The binder, an antibody Fv, covers a face of the target built largely from β-strands, with exposed hydrophobic side chains beside a cluster of basic ones. The target is an rRNA small subunit methyltransferase F RNA-binding PUA-like domain-containing protein from Candidatus Pacearchaeota. All structures and binding outcomes here are computed predictions, with no affinity measurements behind them.

Target sequence: MTTHFKILGDNDRKELLKKLNEQFGITKVNGTLLTLGQDKVRLLTADISPDNLDLLGSIVHIEISGFYLLKIEKDGIRLSHDAVNILRGQITKNIINIDPEQELEWLKGHDVLLNKEQEAGYNNIKGFIVLKSDNELIGCGKLGNDGRIRNFVPKERRLKG

Starting Fv: VH: EVQLQQSGAELVRPGALVKLSCKASGFTITSALVHWVKQRPEQGLEWIGWIIPKYGIPIYDPRFRGKASITADTSSNTAYLQLSSLTSEDAAVYYCATEVNDDETGEFYWGQGTTLTVSA VL: DIQMTQSPSSLFASLGGKVTITCKASQDVDNDVAWFQHKPGKGPRLLIHYASKLAPGIPSRFSGSGSGRDYSFSISNLEPEDIATYYCLQSLDLYTFGGGTKLEIK

Here is the predicted structure of the unmutated complex.
């Protein structure tokens, strides 16, 4: 598959949601899903759910981010920062808790190193994961065999300093 | 064969409103994403916005909000660009272009362009 | 929104030579970059998509590369038919064209 536009039909949506459920516990994504580019799934919001806390934020993030929701990688699904925000109420799997020092490294755009206790506790988790700090989901990273979580935060969203 | 046929050249007065058309053949616009692009000789190409006619939802570059209105009529297989409050800055060639749903070539199919002239 | 800064705005080159055009995005666009050729009186022509992939029917003397914010487009073995204006386009967040590069061949 080269470069193409594709509206995800019912079967394509079911297949993607199956992967999102297996990987993150996500059960639904409201709106139209499409691919635009080889490996990026976009969300086009046509009908806003009556979730009053996220209504304006969801619309603004989707329009500002150019509808980027997730990237399909060979070994899993990488959620965008906006996807973690939009779907936070549904994310229940592959969550790694980090401490405030690790959170600061993440917000600076750095990779996060797990300590030995964390590596032992999360030894059954690899690949794309969601970081949690102080009861908040803060982003999606990729956990490797070396205990390092790769940071995909765009430079424009990183803390400066 | 995927083709886009645009309406003919327009000569309009400042302050007026114009509606340009882009008729598709060889595919249905409900299976497509339709773009509008502005081309002024010294300014190059500017993306105005797109519509997915199946859902009727236009998305605009912020510079064209309030200037441009993109619509589609699926029964006539036609997309439209409406421009309001015309000024000399709106004088340009306007292209429609389409990306067809699930097209493995990834090709952009372009209309021939419509020249818009704004005379004082 | 994402800005695409294309350089240079114009080029003069010899037949058989090679030229390189660059585009810098205001933020990471993760290879969602295309390159178009535009000749007067015609719609643009897609040459390169996803930063480096040739569109169907495009000769291999056209090439693209880059990642992140920085993208390049090259034409080798320049031919008279290559006289045109060239544009980059990002499609990660809305669509944004670069300012264009006019190519003249002597």
């Amino acid at each position: 598959m080269t470069t193409h536009f594709k509206i995800l039909g019912d079967n394509d949506r079911k297949e993607l949601l199956k992967k999102l459920n297996e990987q993150f516990g996500i059960t639904k994504v409201n709106g139209t899903l499409l691919t635009l580019g080889q490996d990026k799934v976009r969300l086009l919001t046509a009908d806003i759910s009556p979730d009053n806390l996220d209504l304006l934020g969801s619309i603004v993030h989707i329009e500002i981010s150019g509808f980027y929701l997730l990237k399909i990688e060979k070994d899993g699904i990488r959620l965008s920062h906006d996807a973690v925000n939009i779907l936070r109420g549904q994310i229940t799997k592959n969550i790694i808790n980090i401490d405030p020092e690790q959170e600061l490294e993440w917000l600076k755009g750095h990779d996060v190193l797990l300590n030995k206790e964390q590596e032992a506790g999360y030894n059954n988790i690899k690949g794309f994961i969601v970081l949690k700090s102080d009861n908040e989901l803060i982003g999606c990273g990729k956990l490797g065999n070396d205990g390092r979580i790769r940071n995909f935060v765009p430079k424009e969203r990183r803390l400066k300093g | 064969e995927v083709q886009l046929q645009q309406s003919g050249a327009e000569l309009v007065r400042p302050g007026a409103l114009v509606k340009l058309s882009c008729k598709a053949s060889g595919f249905t616009i409900t299976s497509a994403l339709v773009h509008w692009v502005k081309q002024r000789p010294e300014q190059g190409l500017e993306w105005i916005g797109w519509i997915i006619p199946k859902y009727g939802i236009p998305i605009y570059d912020p510079r064209f909000r309030g200037k441009a209105s993109i619509t589609a009529d699926t029964s006539s297989n036609t997309a439209y660009l409406q421009l309001s409050s015309l000024t000399s800055e709106d004088a340009a060639v306007y292209y429609c272009a389409t990306e067809v749903n699930d097209d493995e070539t990834g090709e952009f199919y372009w209309g021939q362009g419509t020249t818009l002239t704004v005379s004082a | 929104d994402i800005q695409m800064t294309q350089s240079p705005s114009s080029l003069f080159a010899s037949l058989g030579g090679k030229v390189t055009i660059t585009c810098k995005a205001s933020q990471d666009v993760d290879n969602d970059v295309a390159w178009f050729q535009h000749k007067p009186g015609k719609g643009p022509r897609l040459l390169i998509h996803y930063a480096s992939k040739l569109a169907p029917g495009i000769p291999s003397r056209f090439s693209g590369s880059g990642s992140g914010r920085d993208y390049s487009f090259s034409i080798s073995n320049l031919e008279p038919e290559d006289i045109a204006t060239y544009y980059c386009l990002q499609s990660l967040d809305l669509y944004t064209f670069g300012g264009g590069t006019k190519l003249e061949i002597k």

Numbering runs sequentially along each chain. Binder residues are marked VH or VL; unmarked residues belong to the target.

At the start, VH packs against Phe5, Ile7 and Leu44, and its CDR-H3 hydrogen bonds to the backbone of Phe5 and Ile7. VL sets two aspartates against Lys40, Arg42, Lys71 and Arg78. Both chains touch Leu36.

## VL position 93

VL Asp93Pro ranks higher than the starting design. The aspartate only grazes Arg42, whereas the proline accepts a backbone hydrogen bond from it, perhaps because the ring holds CDR-L3 in a suitable shape. The gain comes despite Arg42 losing its salt bridge to VL Asp32 and its hydrogen bond to VL Leu92, and VH Ile59 leaving Leu44. This mutant becomes the current lead.

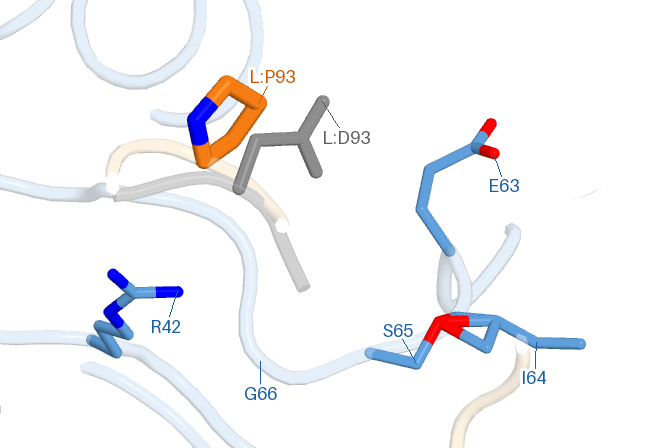
VL Asp93Pro near Arg42, Ile64 and Ser65, with the old side chain gray, the new one orange and target residues blue. Each close-up shows one of several predicted models, with close polar atoms joined by dashes; the description keeps to bonds found in a majority of the models.

## VH positions 31 and 99

VH Ser31Gly + VH Glu99Leu scores far below the current lead. VH Ser31 has no stable target contact, while VH Glu99 lies against His4 and Phe5. The mutant cannot be placed reliably on the target, so neither a more flexible CDR-H1 nor the lost carboxylate can be singled out.

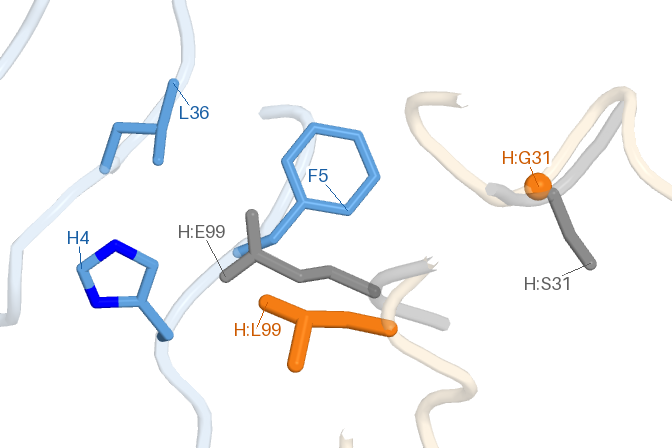
VH Ser31Gly + VH Glu99Leu, superimposed on the earlier pose, with His4, Phe5 and Leu36.

## VH position 33 and VL position 92

VH Leu33Asn + VL Leu92Trp brings a large predicted loss. In the current lead, VH Leu33 packs against Phe5 and Leu36, and VL Leu92 against Lys40 and Tyr68. The mutant has no dependable binding mode. A polar amide at the first site or a bulky indole at the second could be responsible.

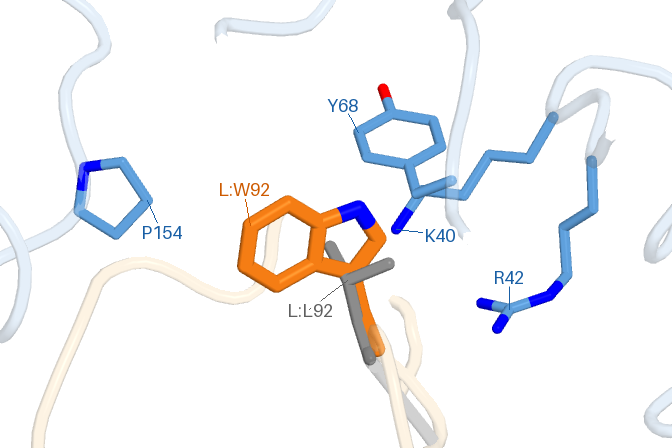
VL Leu92Trp with Lys40, Arg42, Tyr68 and Pro154.

## VH position 31

With VH Ser31Pro, predicted binding is much weaker. The serine has no lasting contact to lose, yet the model no longer settles on a pose. Contacts do not explain this; proline may distort CDR-H1, which also carries VH Leu33.

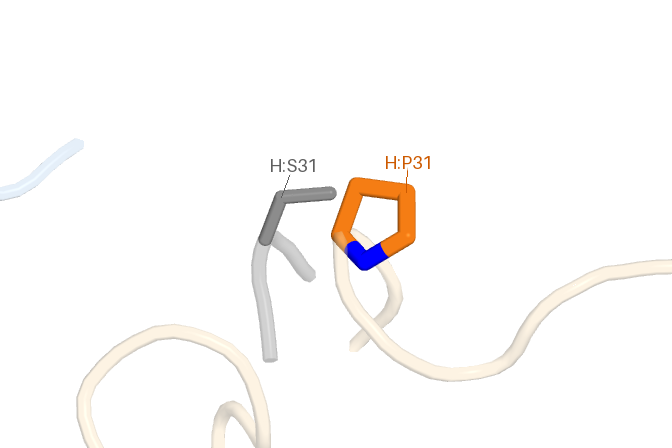
VH Ser31Pro, with no target residue close enough to be drawn.

## VH position 33

VH Leu33Glu ranks far lower than the current lead, and its placement is uncertain. This single substitution puts a carboxylate where leucine meets Phe5 and Leu36. Burying a charge against these nonpolar side chains is probably costly, and a similar dislike of polarity could account for the asparagine mutant.

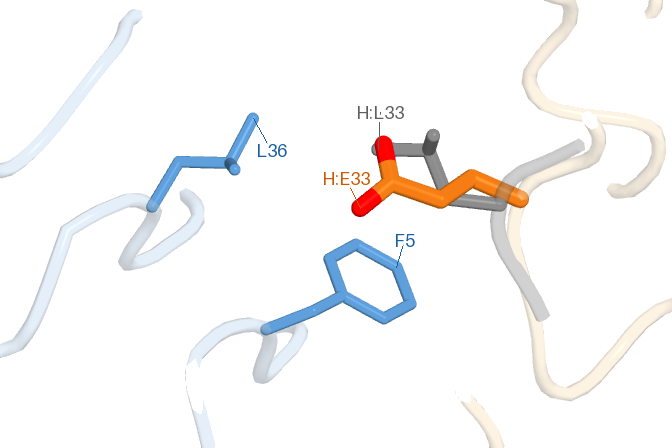
VH Leu33Glu, superimposed on the earlier pose, beside Phe5 and Leu36.

## VL position 92

VL Leu92His scores about level with the current lead and is not adopted. Histidine rests against Lys40 and Tyr68 just as leucine does, suggesting that this site accepts a medium-sized side chain even when it is polar.

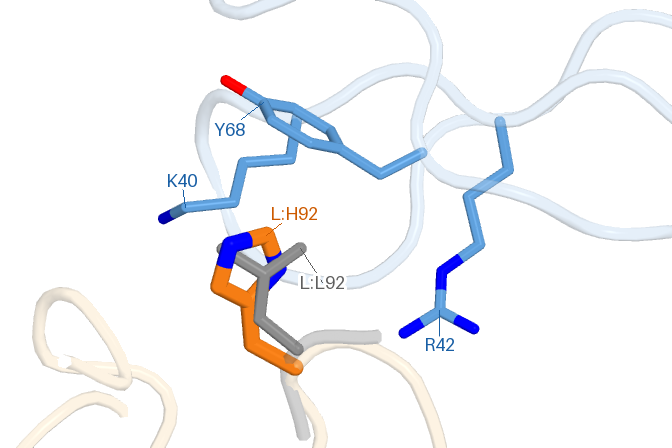
VL Leu92His with Lys40, Arg42 and Tyr68.

## VH position 52 and VL position 50

For VH Ile52Phe + VL Tyr50Arg, the predicted loss is large. VH Ile52 normally touches Phe5, and VL Tyr50 lies against Gln38 and Asp39, hydrogen bonding to the latter. No credible pose emerges. Phenylalanine may crowd Phe5, or arginine may be repelled by nearby lysines despite its attraction to Asp39.

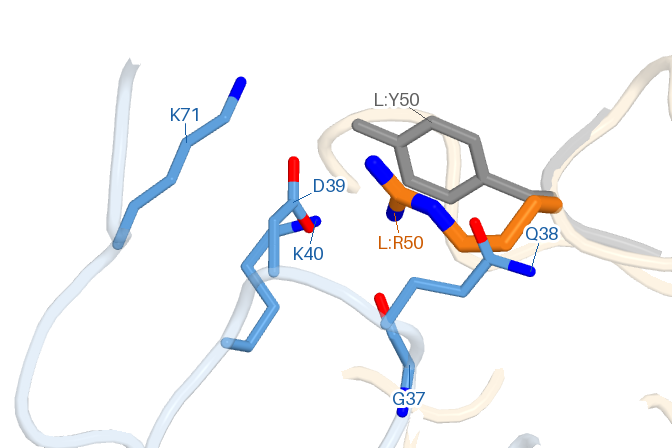
VL Tyr50Arg, superimposed on the earlier pose, near Gln38, Asp39, Lys40 and Lys71.

## VH position 31 again

VH Ser31Lys leaves predicted binding essentially unchanged, and the current lead stays. Unlike serine, the lysine reaches Phe5, but only faintly. Tolerance of a long, charged side chain supports the inference that backbone shape is what matters here.

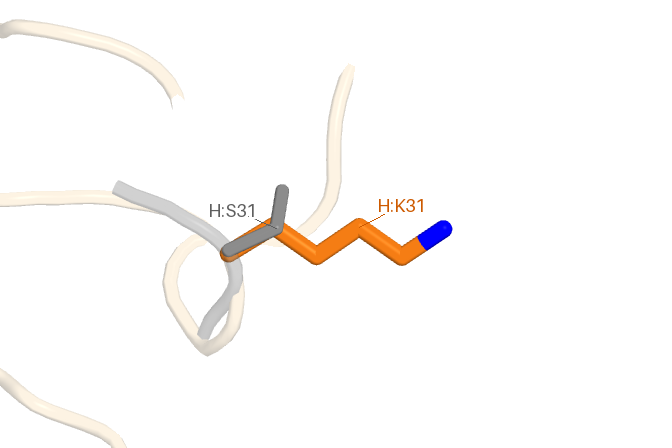
VH Ser31Lys, with no target residue near enough to appear.

## VH position 33 and VL position 50

VH Leu33Lys + VL Tyr50Phe scores far below the current lead and yields no reliable complex. Lysine introduces charge beside Phe5 and Leu36, while phenylalanine lacks the hydroxyl for hydrogen bonding to Asp39. The first substitution fits the pattern of polar residues faring badly at VH 33, so the hydroxyl's own value remains unknown.

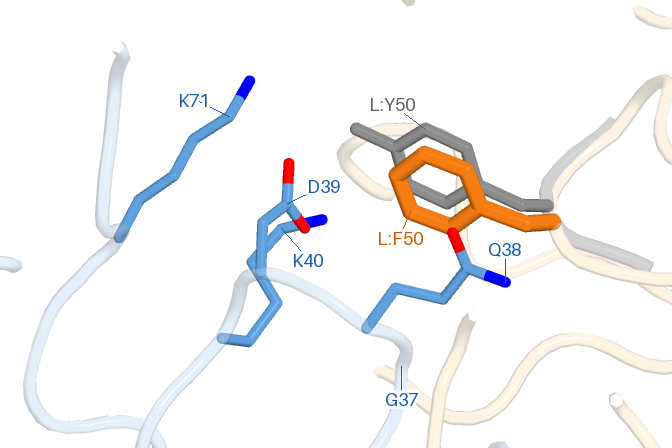
VL Tyr50Phe, superimposed on the earlier pose, near Gln38, Asp39 and Lys40.

## VL positions 32 and 93

Predicted binding is far weaker for VL Asp32Asn + VL Pro93Tyr. Asparagine would ease the like-charge approach of VL Asp32 to Asp39, but forfeits the salt bridge to Lys40. Tyrosine replaces the proline whose backbone bonds to Arg42. With no trustworthy pose, the two effects cannot be separated.

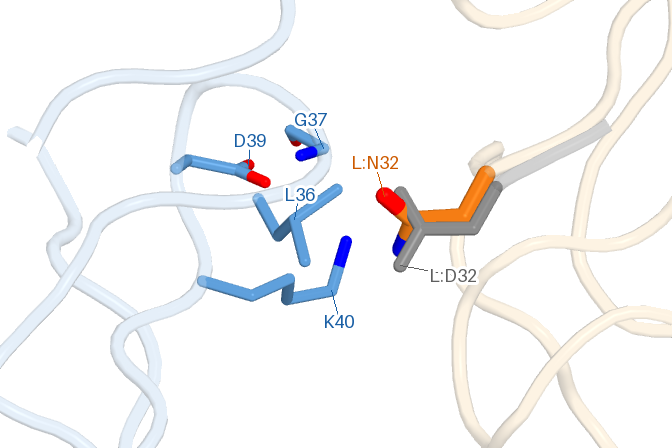
VL Asp32Asn, superimposed on the earlier pose, near Leu36, Asp39 and Lys40.

## VH position 55 and VL position 93

VH Tyr55Lys + VL Pro93Asp ranks lower than the current lead. The tyrosine spans Ile7, Thr32 and Leu44, but lysine keeps only Thr32. The restored aspartate again just brushes Arg42, whose hydrogen bond returns to VL Leu92. The binder shifts, parting VH Ile57 from Ala46 and loosening VL Lys53 from Gln38. Reversing the earlier proline gain probably contributes, and the reduced hydrophobic cover may too.

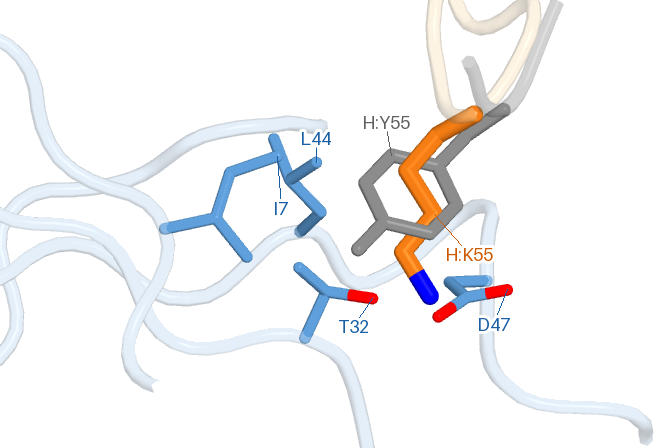
VH Tyr55Lys with Ile7, Thr32, Leu44 and Asp47.

## VH position 108 and VL position 95

VH Phe108Ala + VL Tyr95Phe gives a predicted gain and becomes the current lead. VH Phe108 makes no steady target contact, but alanine lightly touches Met1, and VL 95 keeps its packing on Leu36. Met1 now also meets VH His35 and VH Glu99, and the glutamate hydrogen bonds to the backbone of Thr2. Removing a ring and a hydroxyl plausibly opens a nonpolar pocket between VH and VL for the target's N-terminus, although neither substitution is tested alone.

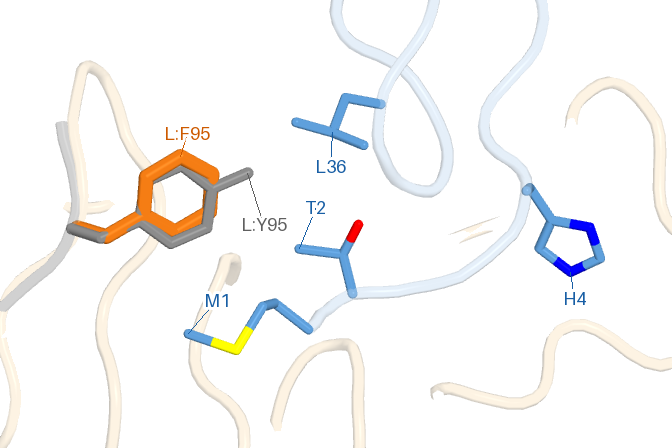
VL Tyr95Phe with Met1, Thr2, His4 and Leu36.

## VH position 101

VH Asn101His makes little difference to the ranking and is not kept. Histidine preserves the packing on Phe5 and Ile7 and the hydrogen bond to the Ile7 backbone. It picks up Lys6 as VH Asp102 loses it, which looks like an even exchange. Added packing of VH Glu99 on Leu36 and VH Ala108 on Met1 brings no clear benefit.

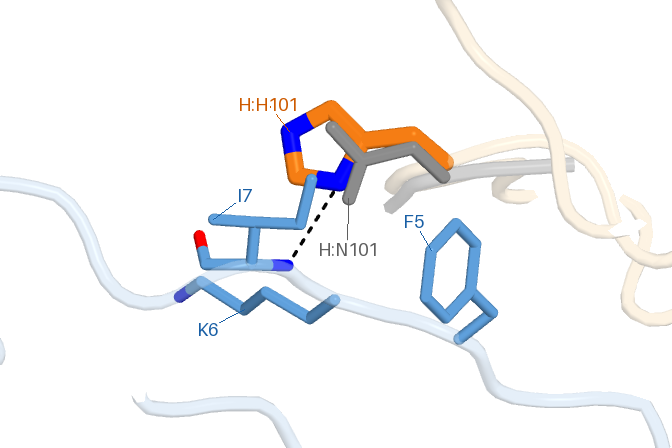
VH Asn101His alongside Phe5, Lys6 and Ile7.

## VH position 54 and VL position 95

VH Lys54Tyr + VL Phe95Leu ranks far lower than the current lead. Neither residue at VH 54 engages the target steadily. Leucine at VL 95 packs on Met1 instead of Leu36, and VH Leu33 also loses Leu36. Uncovering Leu36 is the likelier cause, though an indirect effect of the tyrosine cannot be excluded.

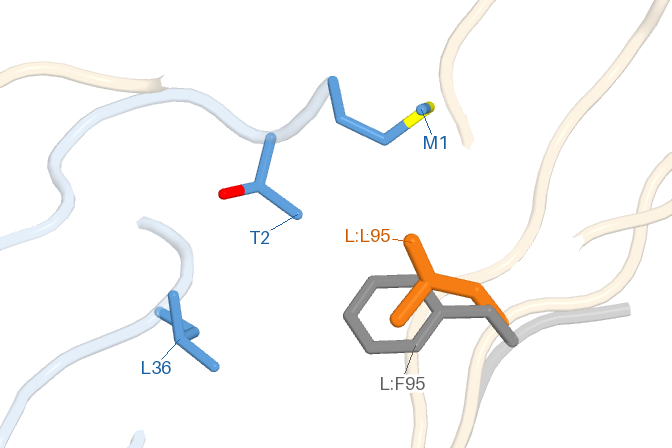
VL Phe95Leu with Met1, Thr2 and Leu36.

## VL positions 92 and 94

VL Leu92His + VL Leu94Trp scores above the current lead and replaces it. Histidine again retains Lys40 and Tyr68. VL Leu94 has no stable target contact, whereas the broad indole lies across Ile64, Gly66 and Phe67; VH Ala108 also packs on Met1. Because the histidine alone was neutral in an earlier lead, the tryptophan probably supplies the gain.

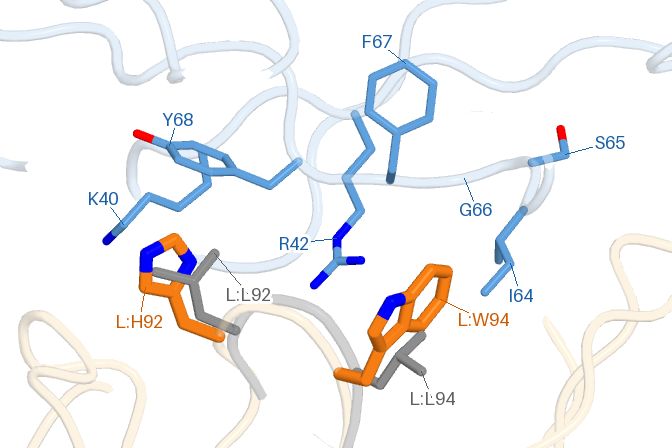
VL Leu92His + VL Leu94Trp with Lys40, Ile64, Gly66, Phe67 and Tyr68.

## What the target favors

The best design carries VH Phe108Ala + VL Leu92His + VL Asp93Pro + VL Leu94Trp + VL Tyr95Phe. It ranks far higher than the start, and its interface is predicted with confidence.

Final Fv: VH: EVQLQQSGAELVRPGALVKLSCKASGFTITSALVHWVKQRPEQGLEWIGWIIPKYGIPIYDPRFRGKASITADTSSNTAYLQLSSLTSEDAAVYYCATEVNDDETGEAYWGQGTTLTVSA VL: DIQMTQSPSSLFASLGGKVTITCKASQDVDNDVAWFQHKPGKGPRLLIHYASKLAPGIPSRFSGSGSGRDYSFSISNLEPEDIATYYCLQSHPWFTFGGGTKLEIK

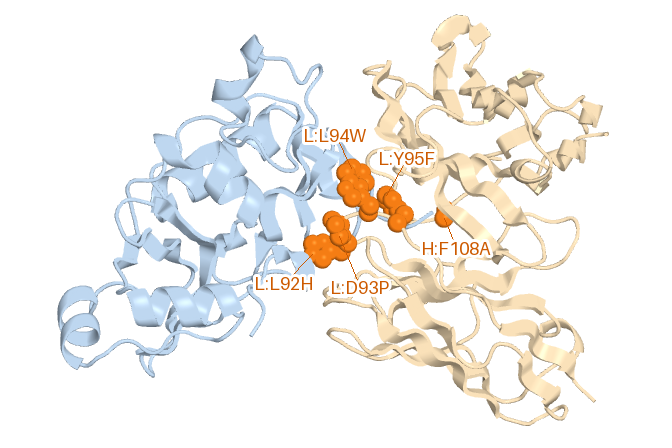
The final complex, with the target pale blue, the binder pale orange and side chains that differ from the start as orange spheres.

The predictions favor nonpolar cover for Phe5 and Leu36, from leucine at VH 33 and an aromatic ring at VL 95. Alanine at VH 108, paired with VL Phe95, appears to make room for Met1, which settles among VH His35, VH Trp47, VH Trp110, VL Phe36 and VL Leu89. In CDR-L3, they favor proline at VL 93 for the Arg42 hydrogen bond and tryptophan at VL 94 for the patch around Gly66.

The retained contacts seem worth preserving, although their individual contributions are not isolated: VH Glu99 at the N-terminus, VH Asp102 along the Phe5 backbone, VH Ile52 on Phe5, VH Tyr55 on Thr32 and Leu44, VL Tyr50 at Asp39, and VL Asp30 and VL Asp32 at Lys40. Histidine is tolerated at VL 92 and VH 101, as is lysine at VH 31. The predictions disfavor charged or polar residues at VH 33, proline at VH 31, and changes that leave Leu36 uncovered.